Student: What surface of the target does this nanobody cover? The target is an RNA-binding S4 domain-containing protein from Acidaminococcus fermentans.

Target sequence: MSIGAAPVSASFAALNDIPPREERVKEIKTTVPSLRLDVVAAAGYGVSRTRMSDEIAADKIKVNWQGAKNSSQPIKAGDIISMRGRGRVEVCEIIGQTKKGRISILLKRFI

Starting nanobody: EVQLVESGGGLVQAGGSLRLSCVASGITISRNAMAWYRQPPGNERDWVATIFGSRTFYADSVKGRFTVSRDNAKNTLYLQMNSLEPEDTATYYCWDDDRDIWGQGTLVTVSS

Here is the predicted structure of the unmutated complex.
């Protein structure tokens, strides 16, 4: 699947793309120190944890279509995180712990 | 023009069932995150359920009683409401989360 910075665009509507990809998704395999919302979302969106805490405080983050409670809200496999204006991140799998005690996770970033 | 039009609301006794419909025109909803919200009298609008791809999500207050679904051939979103309670009384709105477009709502009244 090609990942690109081609959001919905009027120019694409003029062509009969054969056969178009239905949705663009980027898989992100990474480790995090904990399954806090701010940590996991920061990894998924590629922003600092401090920036993510600010977004949560500004009510820009939802988990499963519900407003985030706080930065430390626990995250589990199957959760859909959304940020206003930045799309969605799915928490696909909590894979396990690394030797250093970090948590391996698989995320999908919807673009 | 793009529109979402809800229907199927009405008066129902507690314990009863209703099926709400939301017909979309001017857009195709098959891949959108589509949701139902409700606004009880005198209260704020509350999220009820979302369908996103093949996955569904529900507010705790309606889990096990309500089912959101979609018929892509009819471009229609549904909300099957079972075991209705007086607390479910509200105006129900269809919402396209991807486009931030709301329907005009359909009133559901559950009598005790």
């Amino acid at each position: 699947m090609s990942i690109g910075a081609a959001p919905v665009s009027a120019s694409f509507a003029a062509l009969n793309d054969i056969p178009p990809r239905e949705e663009r998704v980027k898989e992100i395999k990474t480790t995090v120190p904990s399954l806090r919302l701010d940590v996991v979302a920061a990894a998924g969106y590629g922003v600092s944890r401090t920036r993510m805490s600010d977004e949560i405080a500004a009510d820009k983050i939802k988990v499963n279509w519900q407003g985030a409670k706080n930065s430390s809200q626990p995250i589990k496999a199957g959760d859909i995180i959304s940020m206003r204006g930045r799309g969605r991140v799915e928490v696909c799998e909590i894979i396990g712990q690394t030797k250093k005690g970090r948590i391996s996770i698989l995320l999908k970033r919807f673009i | 023009e793009v529109q979402l039009v809800e229907s199927g609301g009405g008066l129902v006794q507690a314990g009863g069932s209703l099926r709400l419909s939301c017909v979309a025109s001017g857009i195709t909803i098959s891949r959108n995150a589509m949701a139902w919200y409700r606004q009880p009298p005198g209260n704020e609008r509350d999220w009820v359920a979302t369908i996103f791809g093949s996955r569904t999500f529900y507010a705790d207050s309606v889990k096990g009683r309500f089912t959101v679904s979609r018929d892509n051939a009819k471009n229609t979103l549904y909300l099957q409401m079972n075991s209705l309670e007086p607390e479910d009384t509200a105006t129900y709105y269809c919402w396209d989360d991807d486009r931030d477009i709301w329907g005009q709502g359909t009133l559901v009244t559950v009598s005790s």

Tutor: It covers the target's loop from Asn64 to Gln66 and the strand residues Gly78, Ile80, Arg88, Glu90 and Phe110. The binder's Ala33, Trp47, Thr50, Phe52 and Phe57 gather around target Trp65. Its Asp97 and Asp98 form salt bridges with target Arg88, and its Arg55 with target Glu90. Numbering runs sequentially along each chain, without an antibody scheme. All structures and binding changes here are computed, not measured in the lab.

Student: Give me a call on the binder mutations F52K and D97N: keep, cut, or indifferent?

Tutor: Cut; predicted binding worsens sharply. In the baseline, the best design so far, Phe52 lies against target Trp65, Arg88 and Phe110, while Asp97 hydrogen-bonds to that tryptophan and pairs with the arginine. The variant has no reliable placement. Adding a positive charge and removing a negative one beside an arginine is plausibly unfavorable.

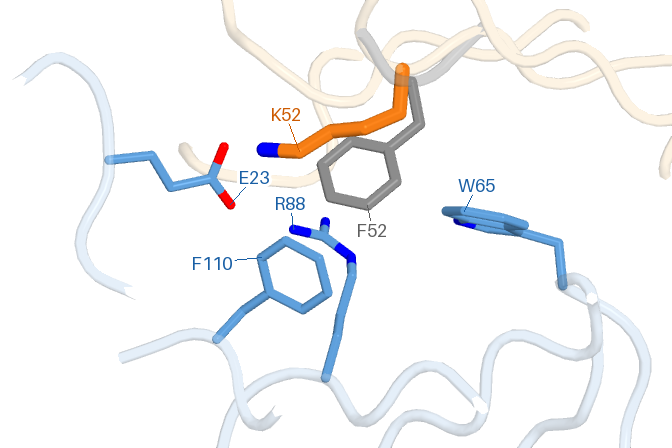
F52K overlaid on the earlier pose near target Trp65, Arg88 and Phe110, with the old side chain gray, the new one orange and target residues blue. These views use one predicted model apiece and draw its polar contacts as dashes; the text counts only contacts that most of the models share.

Student: Hypothetically, would R31K with T50M make binding worse or better?

Tutor: Much worse, by prediction, with no clear docking position. Binder Arg31 has no steady contact in the baseline, but Thr50 rests on target Trp65, where the longer methionine may not fit.

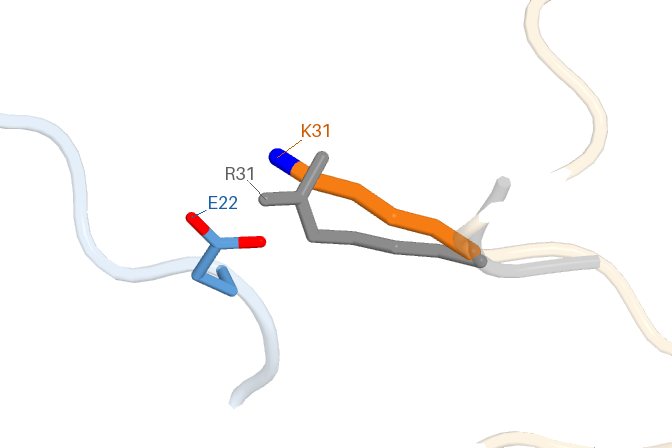
R31K overlaid on the earlier pose, with target Glu22.

Student: Would swapping the baseline for the R31L, T50K, D98G variant improve our binder?

Tutor: No, a large predicted setback, and the pose becomes uncertain. Lysine puts a long, charged chain where threonine meets target Trp65, and glycine removes an acid paired with target Arg88. Either could hurt, and the part played by R31L is unknown.

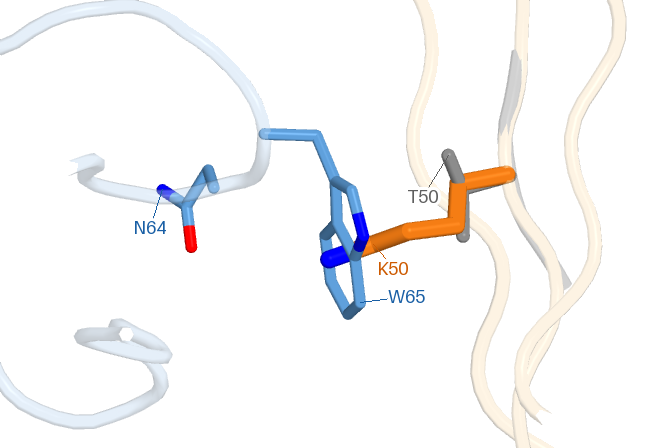
T50K on the earlier pose, with target Asn64 and Trp65.

Student: Is the T50V, R55S variant predicted to improve on the baseline?

Tutor: No, a long step backward, leaving no trustworthy pose. Binder Arg55 pairs with target Glu90 and hydrogen-bonds to the backbone of target Gly78; serine is uncharged and probably too short to substitute. Valine keeps threonine's size but lacks its hydroxyl, which may also matter.

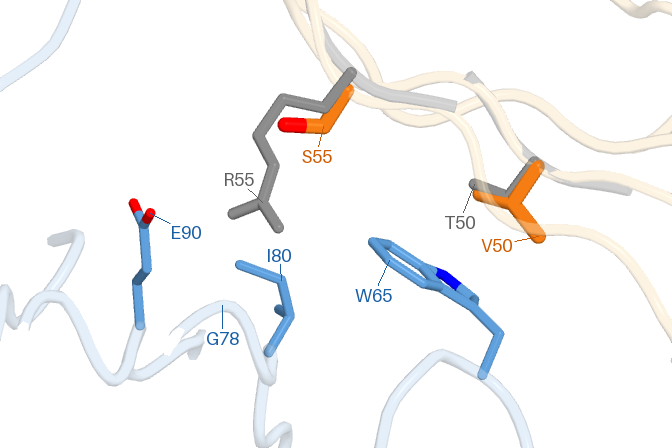
R55S and T50V on the earlier pose, with target Trp65, Gly78, Ile80 and Glu90.

Student: True or false: R31F with F57N would cost some binding.

Tutor: True, predicted binding is lost. The new Phe31 reaches target Pro20 and Arg21, but Asn57 trades a ring's packing against target Asn64, Trp65 and Ile80 for a hydrogen bond to the tryptophan. The binder shifts, gaining contacts elsewhere while its Arg55 and Asp97 lose hydrogen bonds. The gains apparently fail to cover the losses.

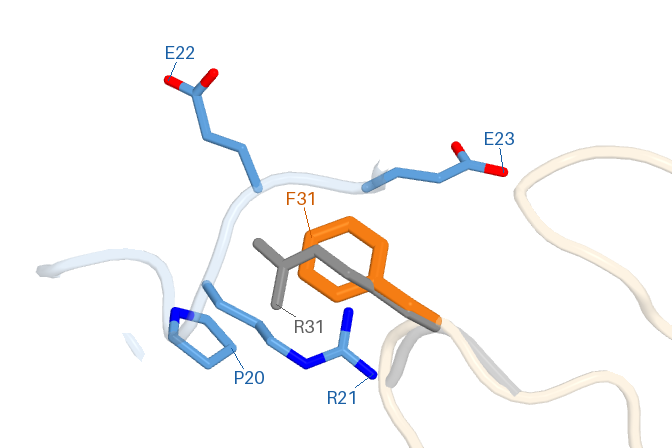
R31F with target Pro20 through Glu23, the old binder overlaid on the new pose.

Student: What is your call on A33R, F57R and D98S: keep, cut, or indifferent?

Tutor: Cut; modelled binding falls steeply, with no dependable placement. Binder Ala33 and Phe57 both touch target Trp65. Two arginines probably crowd that site, and they add positive charge just as target Arg88 loses an acidic partner.

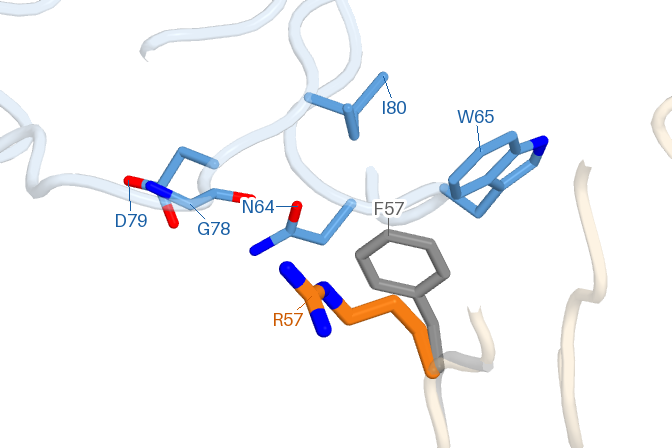
F57R on the earlier pose, with target Asn64, Trp65 and Ile80.

Student: Would R31E with D97V make this a worse binder or a better one?

Tutor: Far worse in the prediction, which settles on no pose. Valine's side chain can supply neither Asp97's hydrogen bond to target Trp65 nor its salt bridge to target Arg88. That seems the likelier cause, though the charge reversal at binder position 31 could contribute.

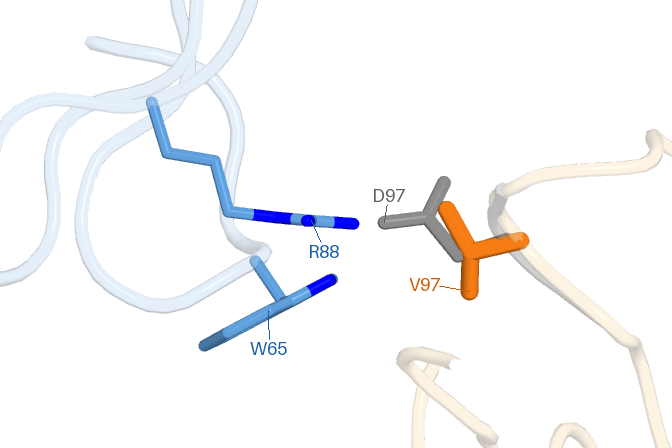
D97V on the earlier pose, with target Trp65 and Arg88.

Student: Would trading the baseline for the N32D, R55K variant help?

Tutor: Yes, a predicted improvement, and both mutations enter the baseline. In the binder's CDR1 loop, Asn32 has no steady partner, whereas the similarly sized Asp32 forms a salt bridge with target Arg21. Lys55 still pairs with target Glu90 but gives up the contacts with target Gly78. The added charge pair is the likely benefit, although it isn't tested alone.

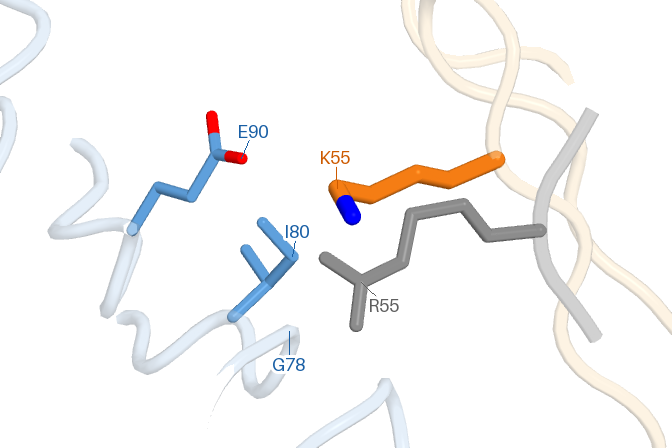
R55K with target Gly78, Ile80 and Glu90.

Student: Is the S30P, A33L variant expected to beat that baseline?

Tutor: No, it falls far behind and cannot be placed with confidence. Binder Ala33 sits against target Trp65, perhaps leaving no room for leucine. Binder Ser30 has no stable contact to lose, but proline could distort its loop.

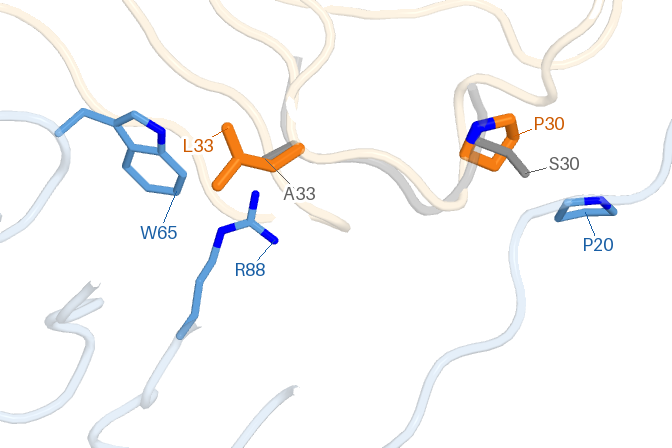
A33L and S30P on the earlier pose, with target Pro20, Trp65 and Arg88.

Student: True or false: D97E with D100E would weaken binding.

Tutor: False; predicted binding is about the same, so the baseline stays. In CDR3, Glu97 preserves the bonds to target Trp65 and Arg88, and its longer chain also leans on the tryptophan, while binder Ala33 loses that contact. Neither acid at binder position 100 steadily engages the target.

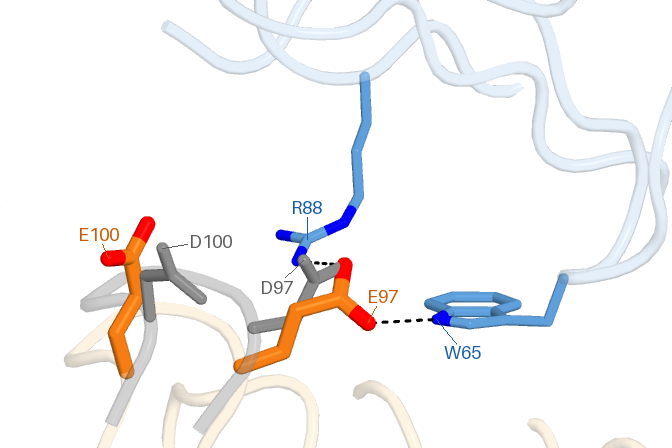
D97E and D100E with target Trp65 and Arg88.

Student: Keep, cut, or indifferent on T28V with D97E?

Tutor: Keep; computed binding improves, and both join the baseline. Binder Thr28 touches only target Pro20, while Val28 covers target Ile18, Pro19 and Pro20, a nonpolar stretch that suits a methyl in place of a hydroxyl. Binder Arg31 gains a backbone hydrogen bond to target Arg21 and loses a salt bridge to target Glu23. Glu97 behaves as in the previous, neutral variant, which points to valine as the main contributor.

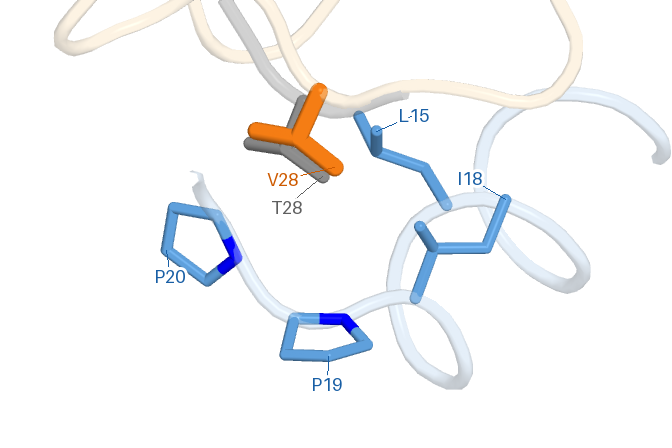
T28V with target Leu15, Ile18, Pro19 and Pro20.

Student: Suppose the binder carries G26L and D32N. Worse or better?

Tutor: Much worse, as modelled. Asn32 gives up the salt bridge to target Arg21, and Leu26 loses glycine's faint touch on target Ile18. Binder Arg31 also lets go of target Pro20 and Arg21, suggesting that CDR1 loosens without the charge, the flexible glycine, or both.

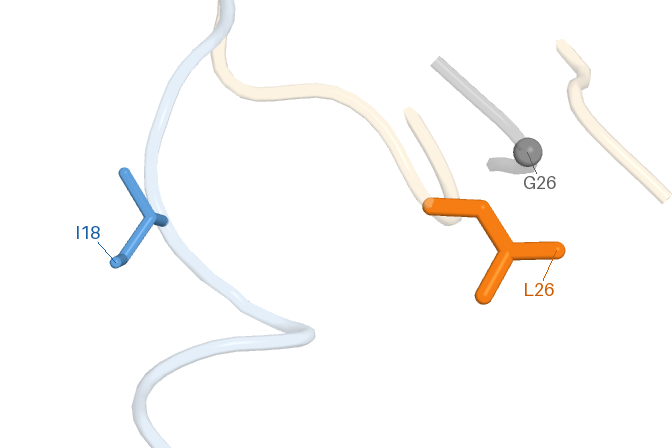
G26L with target Ile18.

Student: Would replacing the baseline with the V28L, R99M variant be progress?

Tutor: No, a predicted setback. Leu28 keeps target Ile18 and adds a backbone hydrogen bond to target Arg21, but leaves both prolines. Met99 rests on that arginine, which Arg99 only grazes, while binder Arg31 and Asp98 lose contacts with it. Valine's compact shape may fit this loop better.

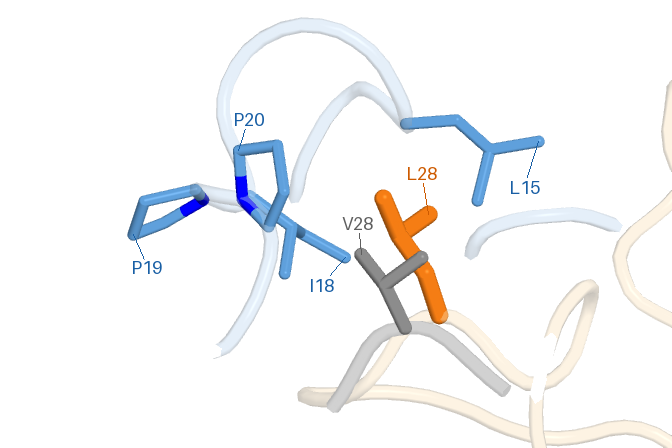
V28L with target Leu15, Ile18, Pro19 and Pro20.

Student: Is R31N with D32N predicted to be an improvement?

Tutor: No, a big step backward. Binder Arg31 holds target Pro20 and Arg21, and Asp32 pairs with the latter, but neither asparagine makes a lasting contact. Binder Asp98 loses its salt bridge to target Arg21 too. Both variants containing D32N fare badly, which implicates the missing acid.

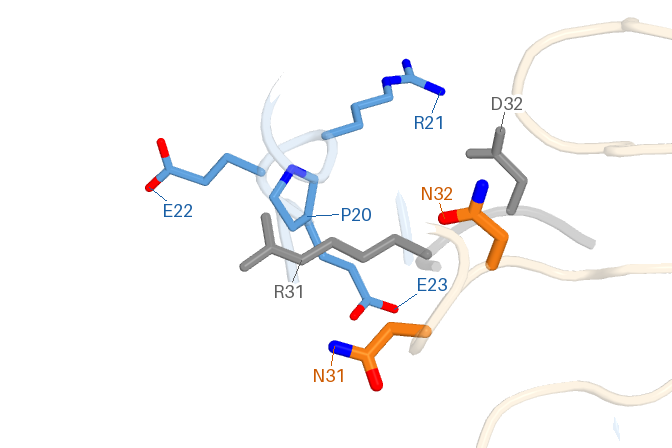
R31N and D32N with target Pro20 through Glu23.

Student: True or false: S30F, F52L and E97G together would cost binding.

Tutor: True, and the predicted loss is large. Binder Phe52 spans target Trp65, Ile80, Arg88 and Phe110, whereas leucine reaches only the arginine. Gly97 has no side chain to bond with target Trp65 or Arg88, and Phe30 finds no steady partner. The pose shifts, plausibly because the center of the interface loses so much support.

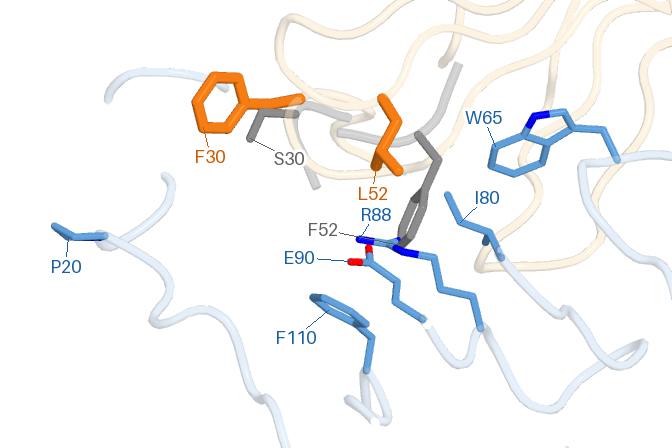
F52L and S30F with target Pro20, Trp65, Ile80, Arg88 and Phe110.

Student: Give me a call on Y58E with R99E.

Tutor: Cut; expected binding worsens greatly. Binder Tyr58 only brushes target Gln66, and Arg99 target Pro20 and Arg21; the glutamates touch even less. Binder Arg31 loses a hydrogen bond to target Arg21, and Lys55 leaves target Gly78, but these modest changes don't fully explain the drop.

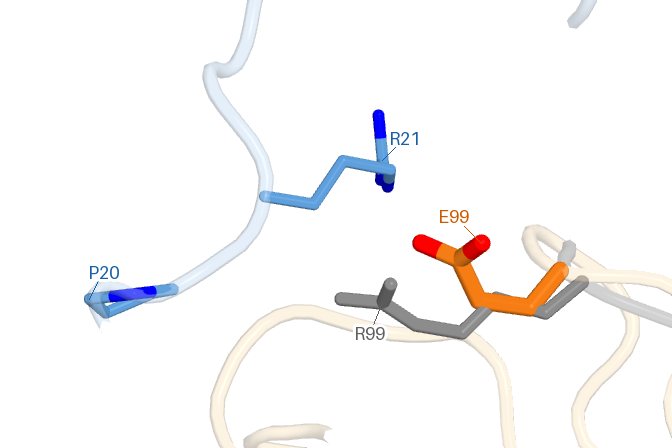
R99E with target Pro20 and Arg21.

Student: Hypothetically, would G26D, R31I and T50I leave binding worse or better?

Tutor: Far worse, by prediction, and the binder moves. Ile31 loses arginine's hold on target Pro20 and Arg21, and Asp26 loses the light contact with target Ile18. Ile50 still meets target Trp65, though its bulk might encourage the shift. No single mutation can be blamed.

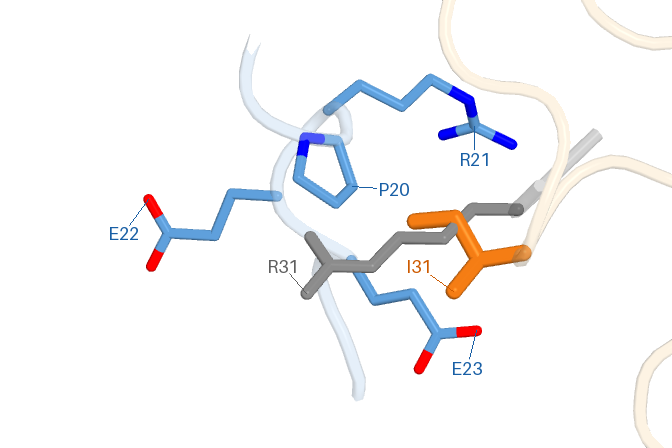
R31I with target Pro20 through Glu23.

Student: Would swapping in the F52L, K55H variant improve our binder?

Tutor: No, a severe predicted setback, with no convincing pose. Leucine lacks the broad aromatic face that Phe52 offers target Trp65 and Phe110. Histidine, shorter and mostly neutral, may also be a poor substitute for Lys55 along target Gly78 and Ile80.

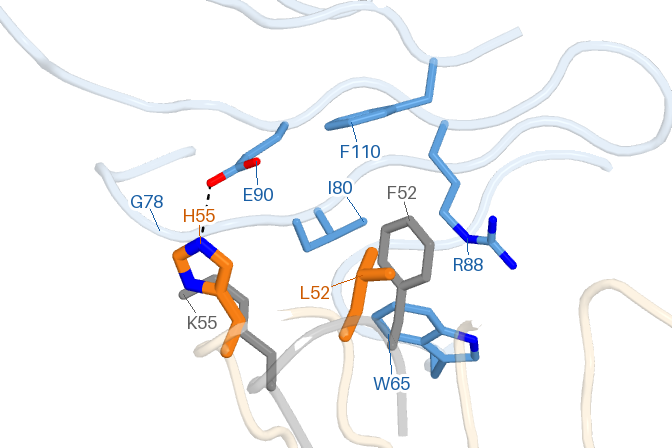
F52L and K55H on the earlier pose, with target Trp65, Gly78, Ile80, Arg88, Glu90 and Phe110.

Student: Is the R31N, G53R, D100E variant predicted to improve on the baseline?

Tutor: Yes, an improvement, and all three carry forward. Binder Gly53 has no steady contact, but Arg53 reaches from CDR2 to pair with target Glu23 and lie against target Phe110, apparently outweighing the like charge of target Lys108 nearby. Asn31 loses the packing on target Pro20 but, with binder Asp32 present this time, keeps the backbone hydrogen bonding with target Arg21. Glu100 finds no partner, so Arg53 is the likeliest contributor, though it isn't isolated.

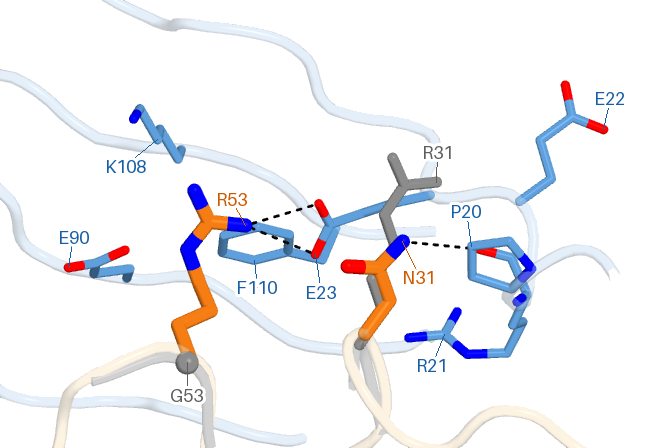
R31N and G53R with target Pro20, Arg21, Glu23, Lys108 and Phe110.

Student: Which design is best overall?

Tutor: That one, which is predicted to bind far better than the start and has a confidently modelled interface. It carries T28V, R31N, N32D, G53R, R55K, D97E and D100E.

Final sequence: EVQLVESGGGLVQAGGSLRLSCVASGIVISNDAMAWYRQPPGNERDWVATIFRSKTFYADSVKGRFTVSRDNAKNTLYLQMNSLEPEDTATYYCWDEDREIWGQGTLVTVSS

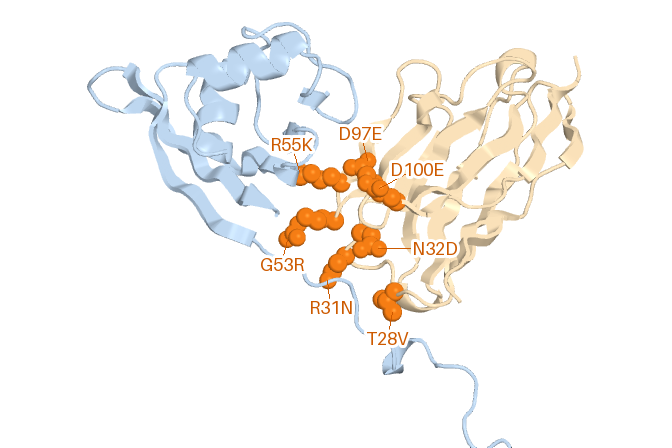
The final complex, with the target pale blue, the binder pale orange and side chains that differ from the start as orange spheres.

Student: So what does this target want from a binder?

Tutor: The predictions favor enclosing target Trp65 with the binder's aromatic Trp47, Phe52 and Phe57, while positions 33 and 50 stay alanine and threonine. They favor acids facing the target's arginines: binder Asp32 and Asp98 for Arg21, and Asp98 plus either acid at 97 for Arg88. At the edges, they favor a compact valine at binder position 28 against target Ile18 to Pro20, backbone hydrogen bonding at 31, arginine at 53 toward target Glu23 and Phe110, and a long basic side chain at 55.

They disfavor variants that replace the central phenylalanines, enlarge binder positions 33 or 50, or strip the acids from 32, 97 or 98. Since every variant combines mutations, each preference for a single position remains an inference.